# Mutating a minibinder against a recombinase

Recombinase target, possibly a single domain: MNKAEKEHMRRVAELGCIICGQPAELHHINNSTMGKRSSNYEVIPLCHIHHRNGGFGIAIHAGLRTWQENHGYEKDLLEEVKKRLELL

Starting minibinder, 65 residues: DLNFARRLWAHAAIEDDDDGPPDDEPMARLFRRYRARVGEARARAAVERFVRDHPPLPLLKRLLQ

Predicted starting complex, target first:
């Protein structure tokens, strides 16, 4: 991960969880067609509950489809992240 | 001061996500700059309160030790 990518991801993490505002980890959205995780610029900030440690329907890693039904599509949330970064 | 702890968290979160060897220097540098400005006790208290209220990331926890 280069310096520009780290700076971007730091700014994203500083936003706080896009769902609840708590301290955020970085989630690479699921848009890779090659089985690799997405670009370091295609990250959304999720707290540990909404990222990995919440149950089905709460944590995105516990069930992507249900999570998106509850919170919105990853691509739409990524656009929201980009808008918030522009206001910084 | 609360924004300082959030900034440290963000650095730790990046390194926790990275596949390569963790680089704690940006986080350590930020902590040193803040400590120089507000003093050891206040700087540590800000981080300790934040870590108490949230699950600590490995690099952030190591900073306090």
């Amino acid at each position: 991960m280069n310096k520009a990518e780290k700076e971007h991801m730091r700014r994203v993490a500083e936003l706080g969880c896009i769902i609840c505002g708590q301290p955020a980890e970085l989630h690479h959205i699921n848009n890779s067609t090659m089985g690799k995780r997405s670009s370091n610029y295609e990250v959304i900030p999720l707290c540990h509950i909404h990222h990995r440690n919440g149950g089905f329907g709460i944590a995105i890693h516990a069930g992507l489809r249900t999570w998106q039904e509850n919170h919105g599509y990853e691509k739409d949330l990524l656009e929201e992240v980009k808008k918030r970064l522009e206001l910084l | 001061d609360l924004n300082f702890a959030r900034r440290l968290w963000a650095h730790a979160a990046i390194e926790d996500d990275d596949d390569g060897p963790p680089d704690d220097e940006p986080m350590a540098r930020l902590f040193r700059r803040y400590r120089a400005r507000v003093g050891e006790a206040r700087a540590r208290a800000a981080v300790e309160r934040f870590v108490r209220d949230h699950p600590p990331l490995p690099l952030l926890k190591r900073l306090l030790q």

The binder's first helix lies across target Lys6, Met9, Arg10, Ala13 and Pro23. Its third helix and the following loop reach target Pro23 and His48.

All structures and binding outcomes here come from computed predictions, not measurements. Each trial mutates the parent sequence, meaning the best design so far.

## Trial 1: arginine 6 to tyrosine, alanine 10 to threonine

Q: How do these first-helix mutations fare?

A: Predicted affinity falls, and the start remains the parent sequence. Binder Arg6 originally skims target Glu14 to Gly16 and Gly21 to Pro23, while binder Ala10 rests against target Arg10 and Ala13. The variant cannot be placed reliably, so crowding is only a possible cause.

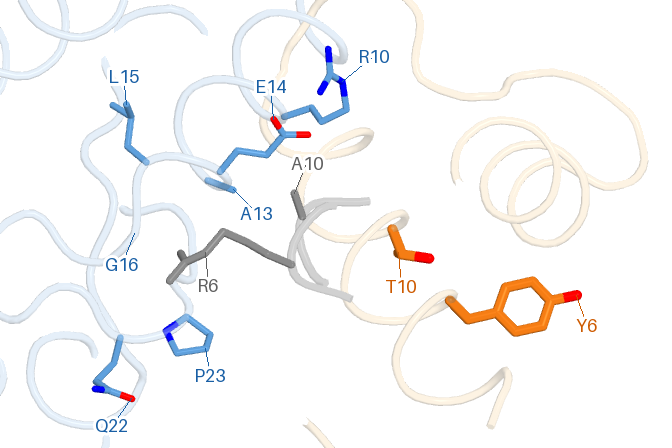
Arginine 6 to tyrosine and alanine 10 to threonine, overlaid on the parent's pose near target Arg10, Ala13 and Pro23, with old side chains gray, new ones orange and target residues blue. Each close-up shows one of several predicted models, with close polar atoms joined by dashes; only those that persist from model to model count as bonds in the text.

## Trial 2: tryptophan 9 to isoleucine, alanine 13 to glutamine

Q: What follows from shrinking one side chain and lengthening another?

A: Predicted affinity rises sharply, and both mutations are kept. Binder Ile9 still covers target Pro23 but lacks tryptophan's hydrogen bond to the target Ala24 backbone. Where alanine hardly reached, binder Gln13 lies against target Glu25 and Leu26 and hydrogen-bonds to the Ala24 and Leu26 backbones. Its amide, both donor and acceptor, plausibly suits exposed backbone, though either mutation could carry the gain.

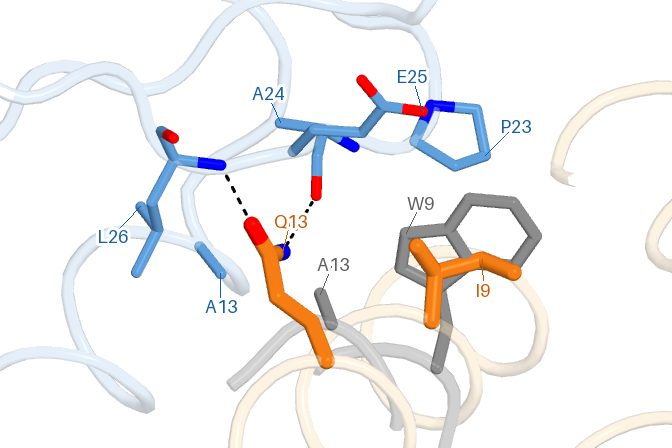
Tryptophan 9 to isoleucine and alanine 13 to glutamine, beside target Pro23 to Leu26.

## Trial 3: histidine 11 to tyrosine, histidine 54 to asparagine

Q: What happens when both histidines are replaced?

A: The pair is predicted to destabilize the complex and is dropped. Binder Tyr11 meets target Arg10 as histidine did. In the loop, binder His54 hydrogen-bonds to target Glu25 and leans on Glu25 and His48, whereas asparagine only grazes His48. That loss may explain the result.

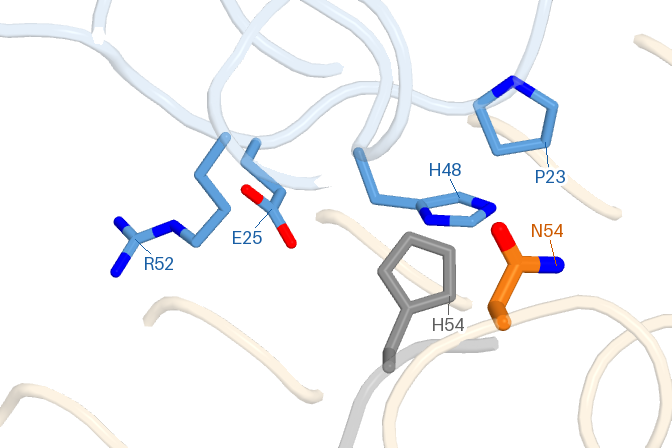
Histidine 54 to asparagine, near target Glu25 and His48.

## Trial 4: arginine 6 to tyrosine, histidine 11 to tyrosine

Q: How does the first helix take two tyrosines?

A: Predicted affinity falls steeply, so the parent sequence stands. There, binder Arg6 touches target Leu15 and Gly16 and hydrogen-bonds to the Gly21 backbone, while binder His11 meets target Arg10. No dependable structure shows what replaces these contacts.

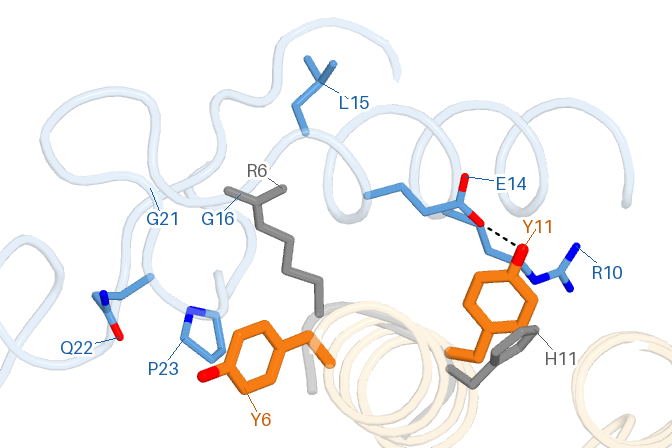
Arginine 6 and histidine 11 to tyrosine, near target Arg10, Gly16 and Gly21.

## Trial 5: aspartate 53 to glutamate

Q: Does one extra methylene in the third helix matter?

A: It lowers predicted affinity, and aspartate stays. Both binder residues sit against target His48 and form a backbone hydrogen bond with it, so the contacts leave the difference unexplained.

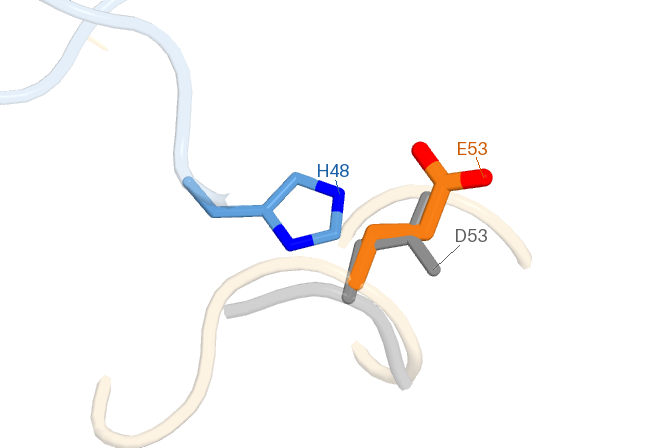
Aspartate 53 to glutamate, beside target His48.

## Trial 6: arginine 6 to glutamine, arginine 7 to lysine

Q: What comes of replacing these neighboring arginines?

A: Predicted affinity holds about steady, and neither mutation is kept. Binder Gln6 trades target Leu15, Gly16 and Gly21 for contact with Pro23 and a hydrogen bond to the Ala24 backbone, a bond that binder Gln13 loses. Binder Lys7 still meets target Glu14. Gains and losses may cancel.

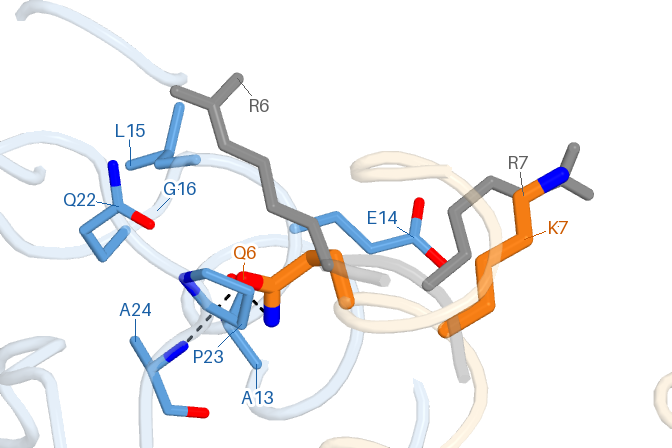
Arginine 6 to glutamine and arginine 7 to lysine, near target Glu14, Pro23 and Ala24.

## Trial 7: isoleucine 14 to valine, aspartate 17 to tryptophan

Q: What if one side chain loses a carbon and an acid becomes aromatic?

A: Predicted affinity rises, giving a new parent sequence. Binder Val14 nestles among target Lys6, Met9 and Arg10, as isoleucine did. Binder Asp17 brushed target Met1 and Met9, and tryptophan finds no consistent partner. Binder Glu15 also loses its salt bridge to target Lys6, so the contacts do not explain the gain.

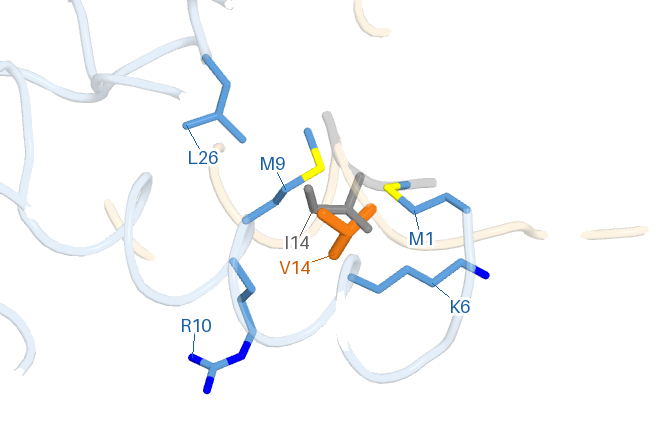
Isoleucine 14 to valine, among target Lys6, Met9 and Arg10.

## Trial 8: arginine 6 to tyrosine, valine 14 to isoleucine

Q: How does tyrosine fare alongside a restored isoleucine?

A: The complex is predicted to be strongly destabilized, and both mutations are discarded. The parent's Arg6 contacts target Gly16, Gly21 and Pro23, but the variant has no trustworthy placement. Earlier parents accommodate binder Ile14, making the bulky tyrosine ring the likelier cause.

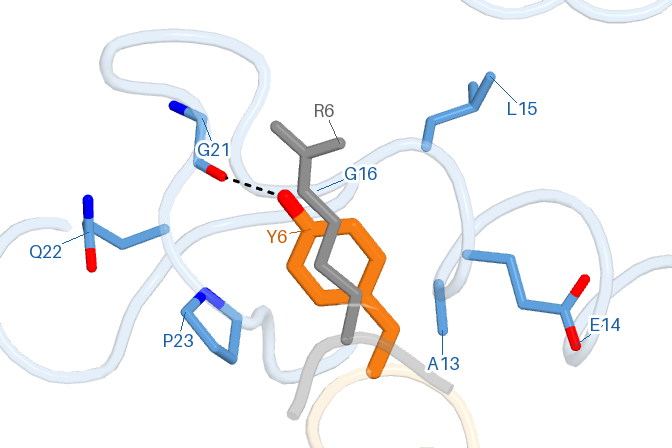
Arginine 6 to tyrosine, near target Gly16, Gly21 and Pro23.

## Trial 9: valine 14 to glutamate, histidine 54 to serine

Q: What do an acid in the helix and a serine in the loop do?

A: Predicted affinity plunges, leaving the parent sequence in place. The variant's position is uncertain. Glutamate may bury a charge where binder Val14 meets target Met9, and serine may be too short to replace binder His54 against target Glu25.

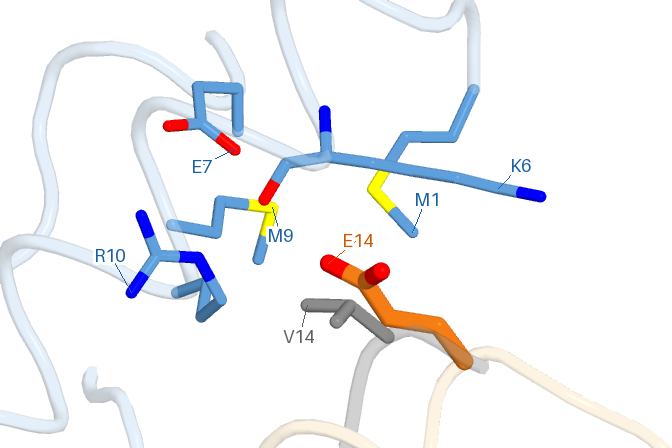
Valine 14 to glutamate, overlaid on the parent's pose near target Lys6, Met9 and Arg10.

## Trial 10: arginine 6 to methionine, aspartate 16 to glycine

Q: What is the effect of removing two opposite charges?

A: Predicted affinity falls a long way, and the pair is dropped. No reliable complex emerges. Methionine cannot reproduce binder Arg6's hydrogen bond to target Gly21. Binder Asp16 only skims target Lys6, but glycine there could loosen the helix.

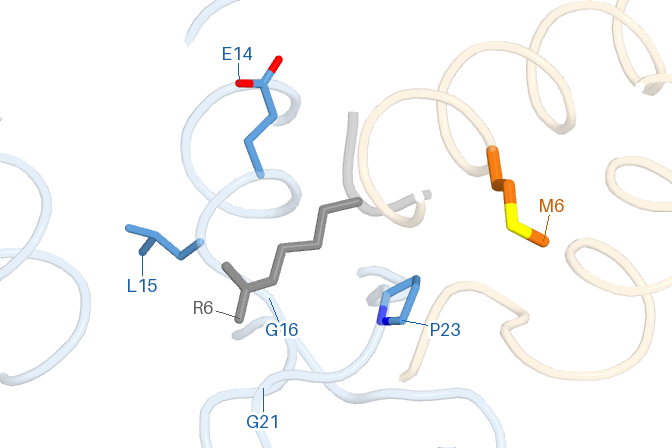
Arginine 6 to methionine, overlaid on the parent's pose near target Gly16, Gly21 and Pro23.

## Trial 11: arginine 6 to leucine, proline 56 to aspartate

Q: How do a helix leucine and a loop acid combine?

A: Predicted affinity hardly moves, so the parent sequence stays. Binder Leu6 keeps target Pro23 but gives up Gly16 and Gly21. Binder Asp56 forms a salt bridge with target Arg52, which proline simply touched, perhaps offsetting those losses.

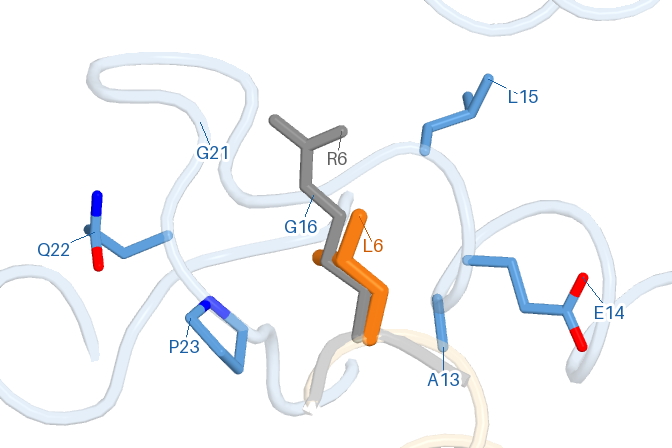
Arginine 6 to leucine, near target Gly16, Gly21 and Pro23.

## Trial 12: histidine 11 to tyrosine, histidine 54 to proline

Q: What if other rings replace the histidines?

A: They are predicted to destabilize the complex greatly and are not kept. The variant cannot be positioned with confidence. Proline has no side-chain donor to replace binder His54's bond to target Glu25, although binder Tyr11, at the position facing target Arg10, may contribute.

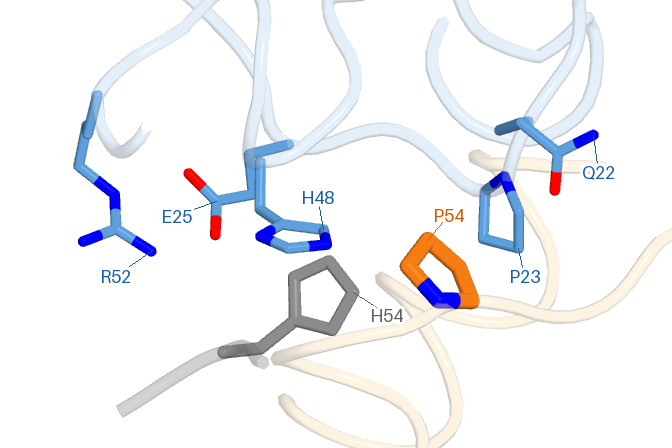
Histidine 54 to proline, overlaid on the parent's pose near target Glu25 and His48.

## Trial 13: isoleucine 9 to valine, proline 56 to aspartate

Q: How does the loop acid fare with a smaller residue 9?

A: Predicted affinity falls, and the parent sequence is retained. Binder Val9 still touches target Pro23, and binder Asp56 again pairs with target Arg52. Since Asp56 belongs to a neutral pair in trial 11, thinner coverage of Pro23 is a plausible but unproven cause.

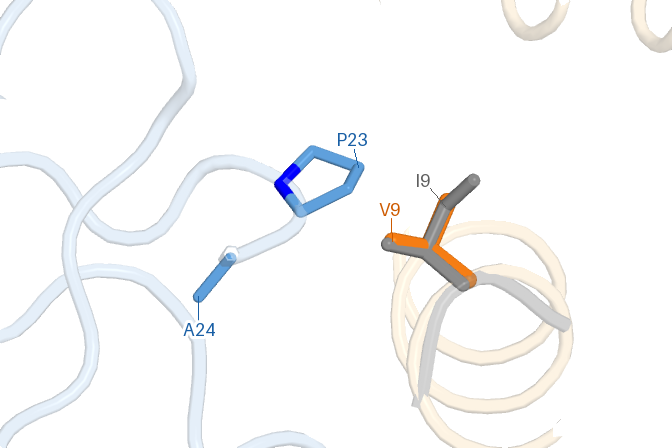
Isoleucine 9 to valine, beside target Pro23 and Ala24.

## Trial 14: aspartate 53 to glutamate, proline 56 to threonine

Q: What does glutamate do when paired with a loop mutation?

A: Together they are predicted to stabilize the complex, and both carry forward. Binder Glu53 preserves aspartate's contacts with target His48 and Asn53. Binder Thr56 only brushes target Glu25 and Arg52, whereas proline rested on Arg52. Elsewhere, binder Glu15 regains its salt bridge to target Lys6. Given trial 5, the benefit may come from threonine or the changed context.

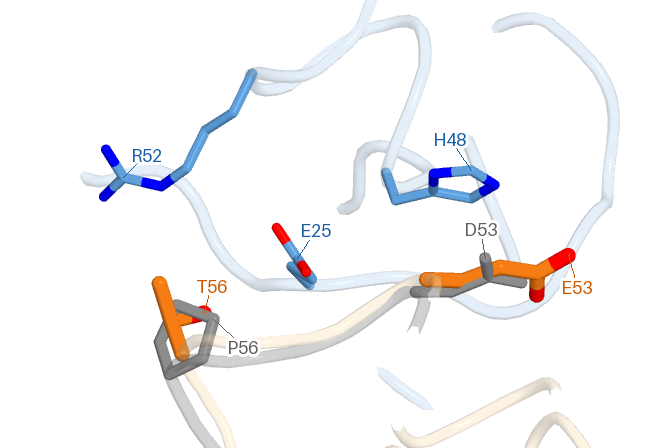
Aspartate 53 to glutamate and proline 56 to threonine, near target Glu25, His48 and Arg52.

## Trial 15: tryptophan 17 to methionine

Q: How does a flexible chain compare with a large ring?

A: Predicted affinity rises, and methionine joins the parent sequence. Binder Trp17 by now lies against target Met9, Leu26 and His28, and methionine keeps the first two. It may fit this nonpolar patch more comfortably, though no new contact accounts for the gain.

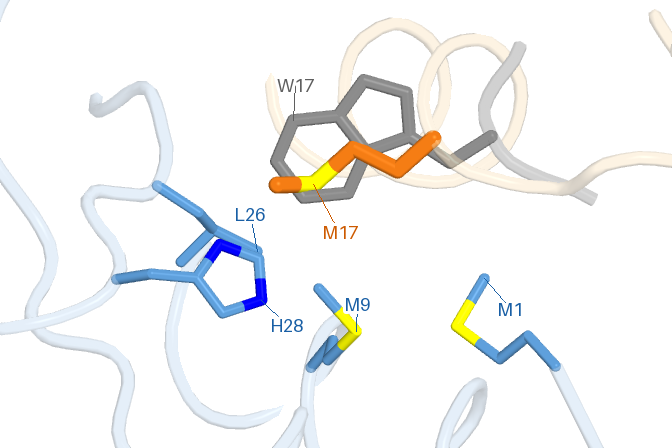
Tryptophan 17 to methionine, near target Met9, Leu26 and His28.

## Trial 16: leucine 2 to isoleucine, arginine 6 to lysine

Q: Do two conservative mutations shift anything?

A: Predicted affinity is essentially unchanged, and neither is adopted. Binder Ile2 meets target Pro23 as leucine did. Binder Lys6 retains target Gly16 and Pro23 but loses Leu15 and the Gly21 hydrogen bond, suggesting that bond is dispensable.

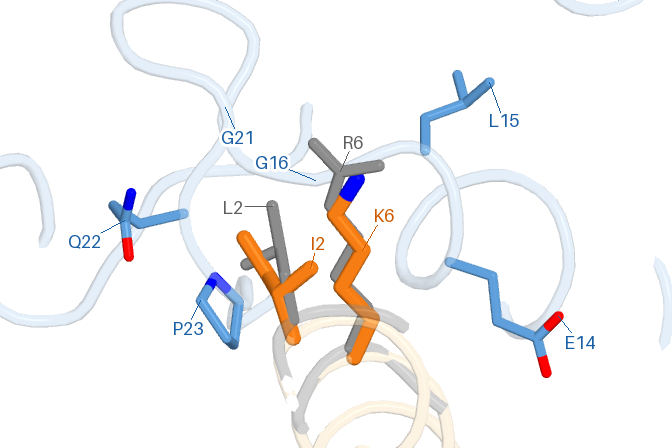
Leucine 2 to isoleucine and arginine 6 to lysine, near target Gly16, Gly21 and Pro23.

## Trial 17: alanine 5 to phenylalanine, glutamine 13 to histidine

Q: What do two added aromatic rings bring?

A: A large fall in predicted affinity rules the pair out. Binder residue 5 still touches target Pro23, and binder His13 retains glutamine's contacts with target Glu25 and Leu26, including the hydrogen bond. Strain is conceivable, but the contacts offer no explanation.

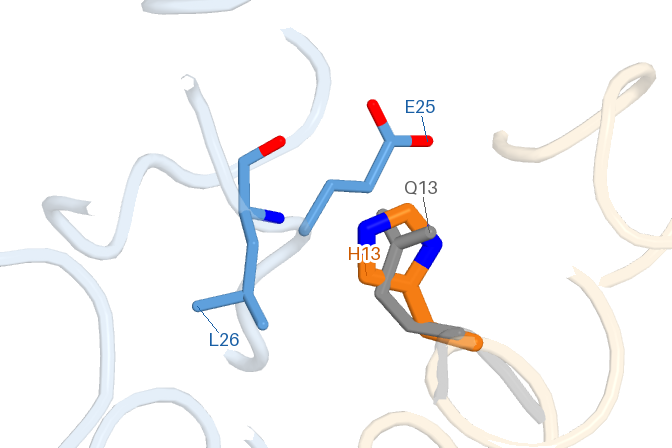
Glutamine 13 to histidine, beside target Glu25 and Leu26.

## Trial 18: aspartate 18 to glutamate, glutamate 53 to aspartate

Q: What happens when two acids trade lengths?

A: Predicted affinity stays about level, so the parent sequence stands. Either acid at binder loop position 18 touches target Met1 and forms a salt bridge with Lys6. Binder residue 53 keeps its backbone hydrogen bonds to target His48 and Asn53.

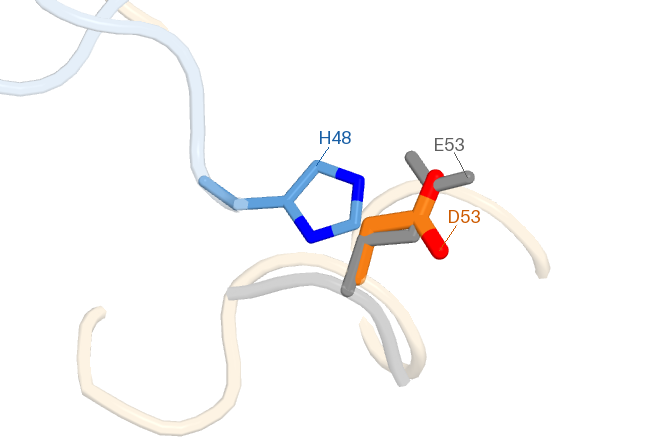
Glutamate 53 to aspartate, beside target His48.

## What this target wants from a binder

The best design overall comes from trial 15: DLNFARRLIAHAQVEDMDDGPPDDEPMARLFRRYRARVGEARARAAVERFVREHPTLPLLKRLLQ

It differs from the start at Ile9, Gln13, Val14, Met17, Glu53 and Thr56. Its predicted affinity is far higher, and its interface is confidently modelled.

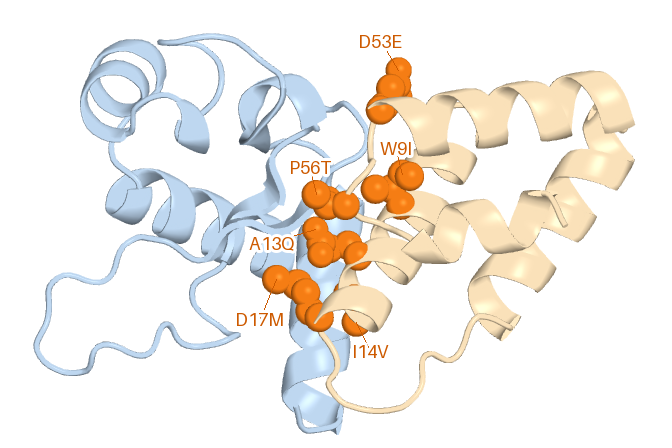
The final complex, with the target pale blue, the binder pale orange and side chains that differ from the start as orange spheres.

The predictions favor a first helix that surrounds target Pro23 with aliphatic side chains at binder positions 2, 5 and 9 and offers the target backbone an amide from position 13. They also favor nonpolar residues of modest size at binder positions 14 and 17, against target Met9. Binder position 6 accepts arginine and, in the pairs tried, lysine, glutamine or leucine. In the best model, acids at binder positions 15 and 18 pair with target Lys6, while binder His54 and residue 53 hold a second patch at target Glu25, His48 and Asn53.

The predictions disfavor binder variants that carry tyrosine at 6 or 11 or lose His54. They also count against glutamate at 14, valine at 9, methionine at 6 with glycine at 16, and phenylalanine at 5 with histidine at 13. All these cautions come from paired mutations, so each residue's share remains uncertain.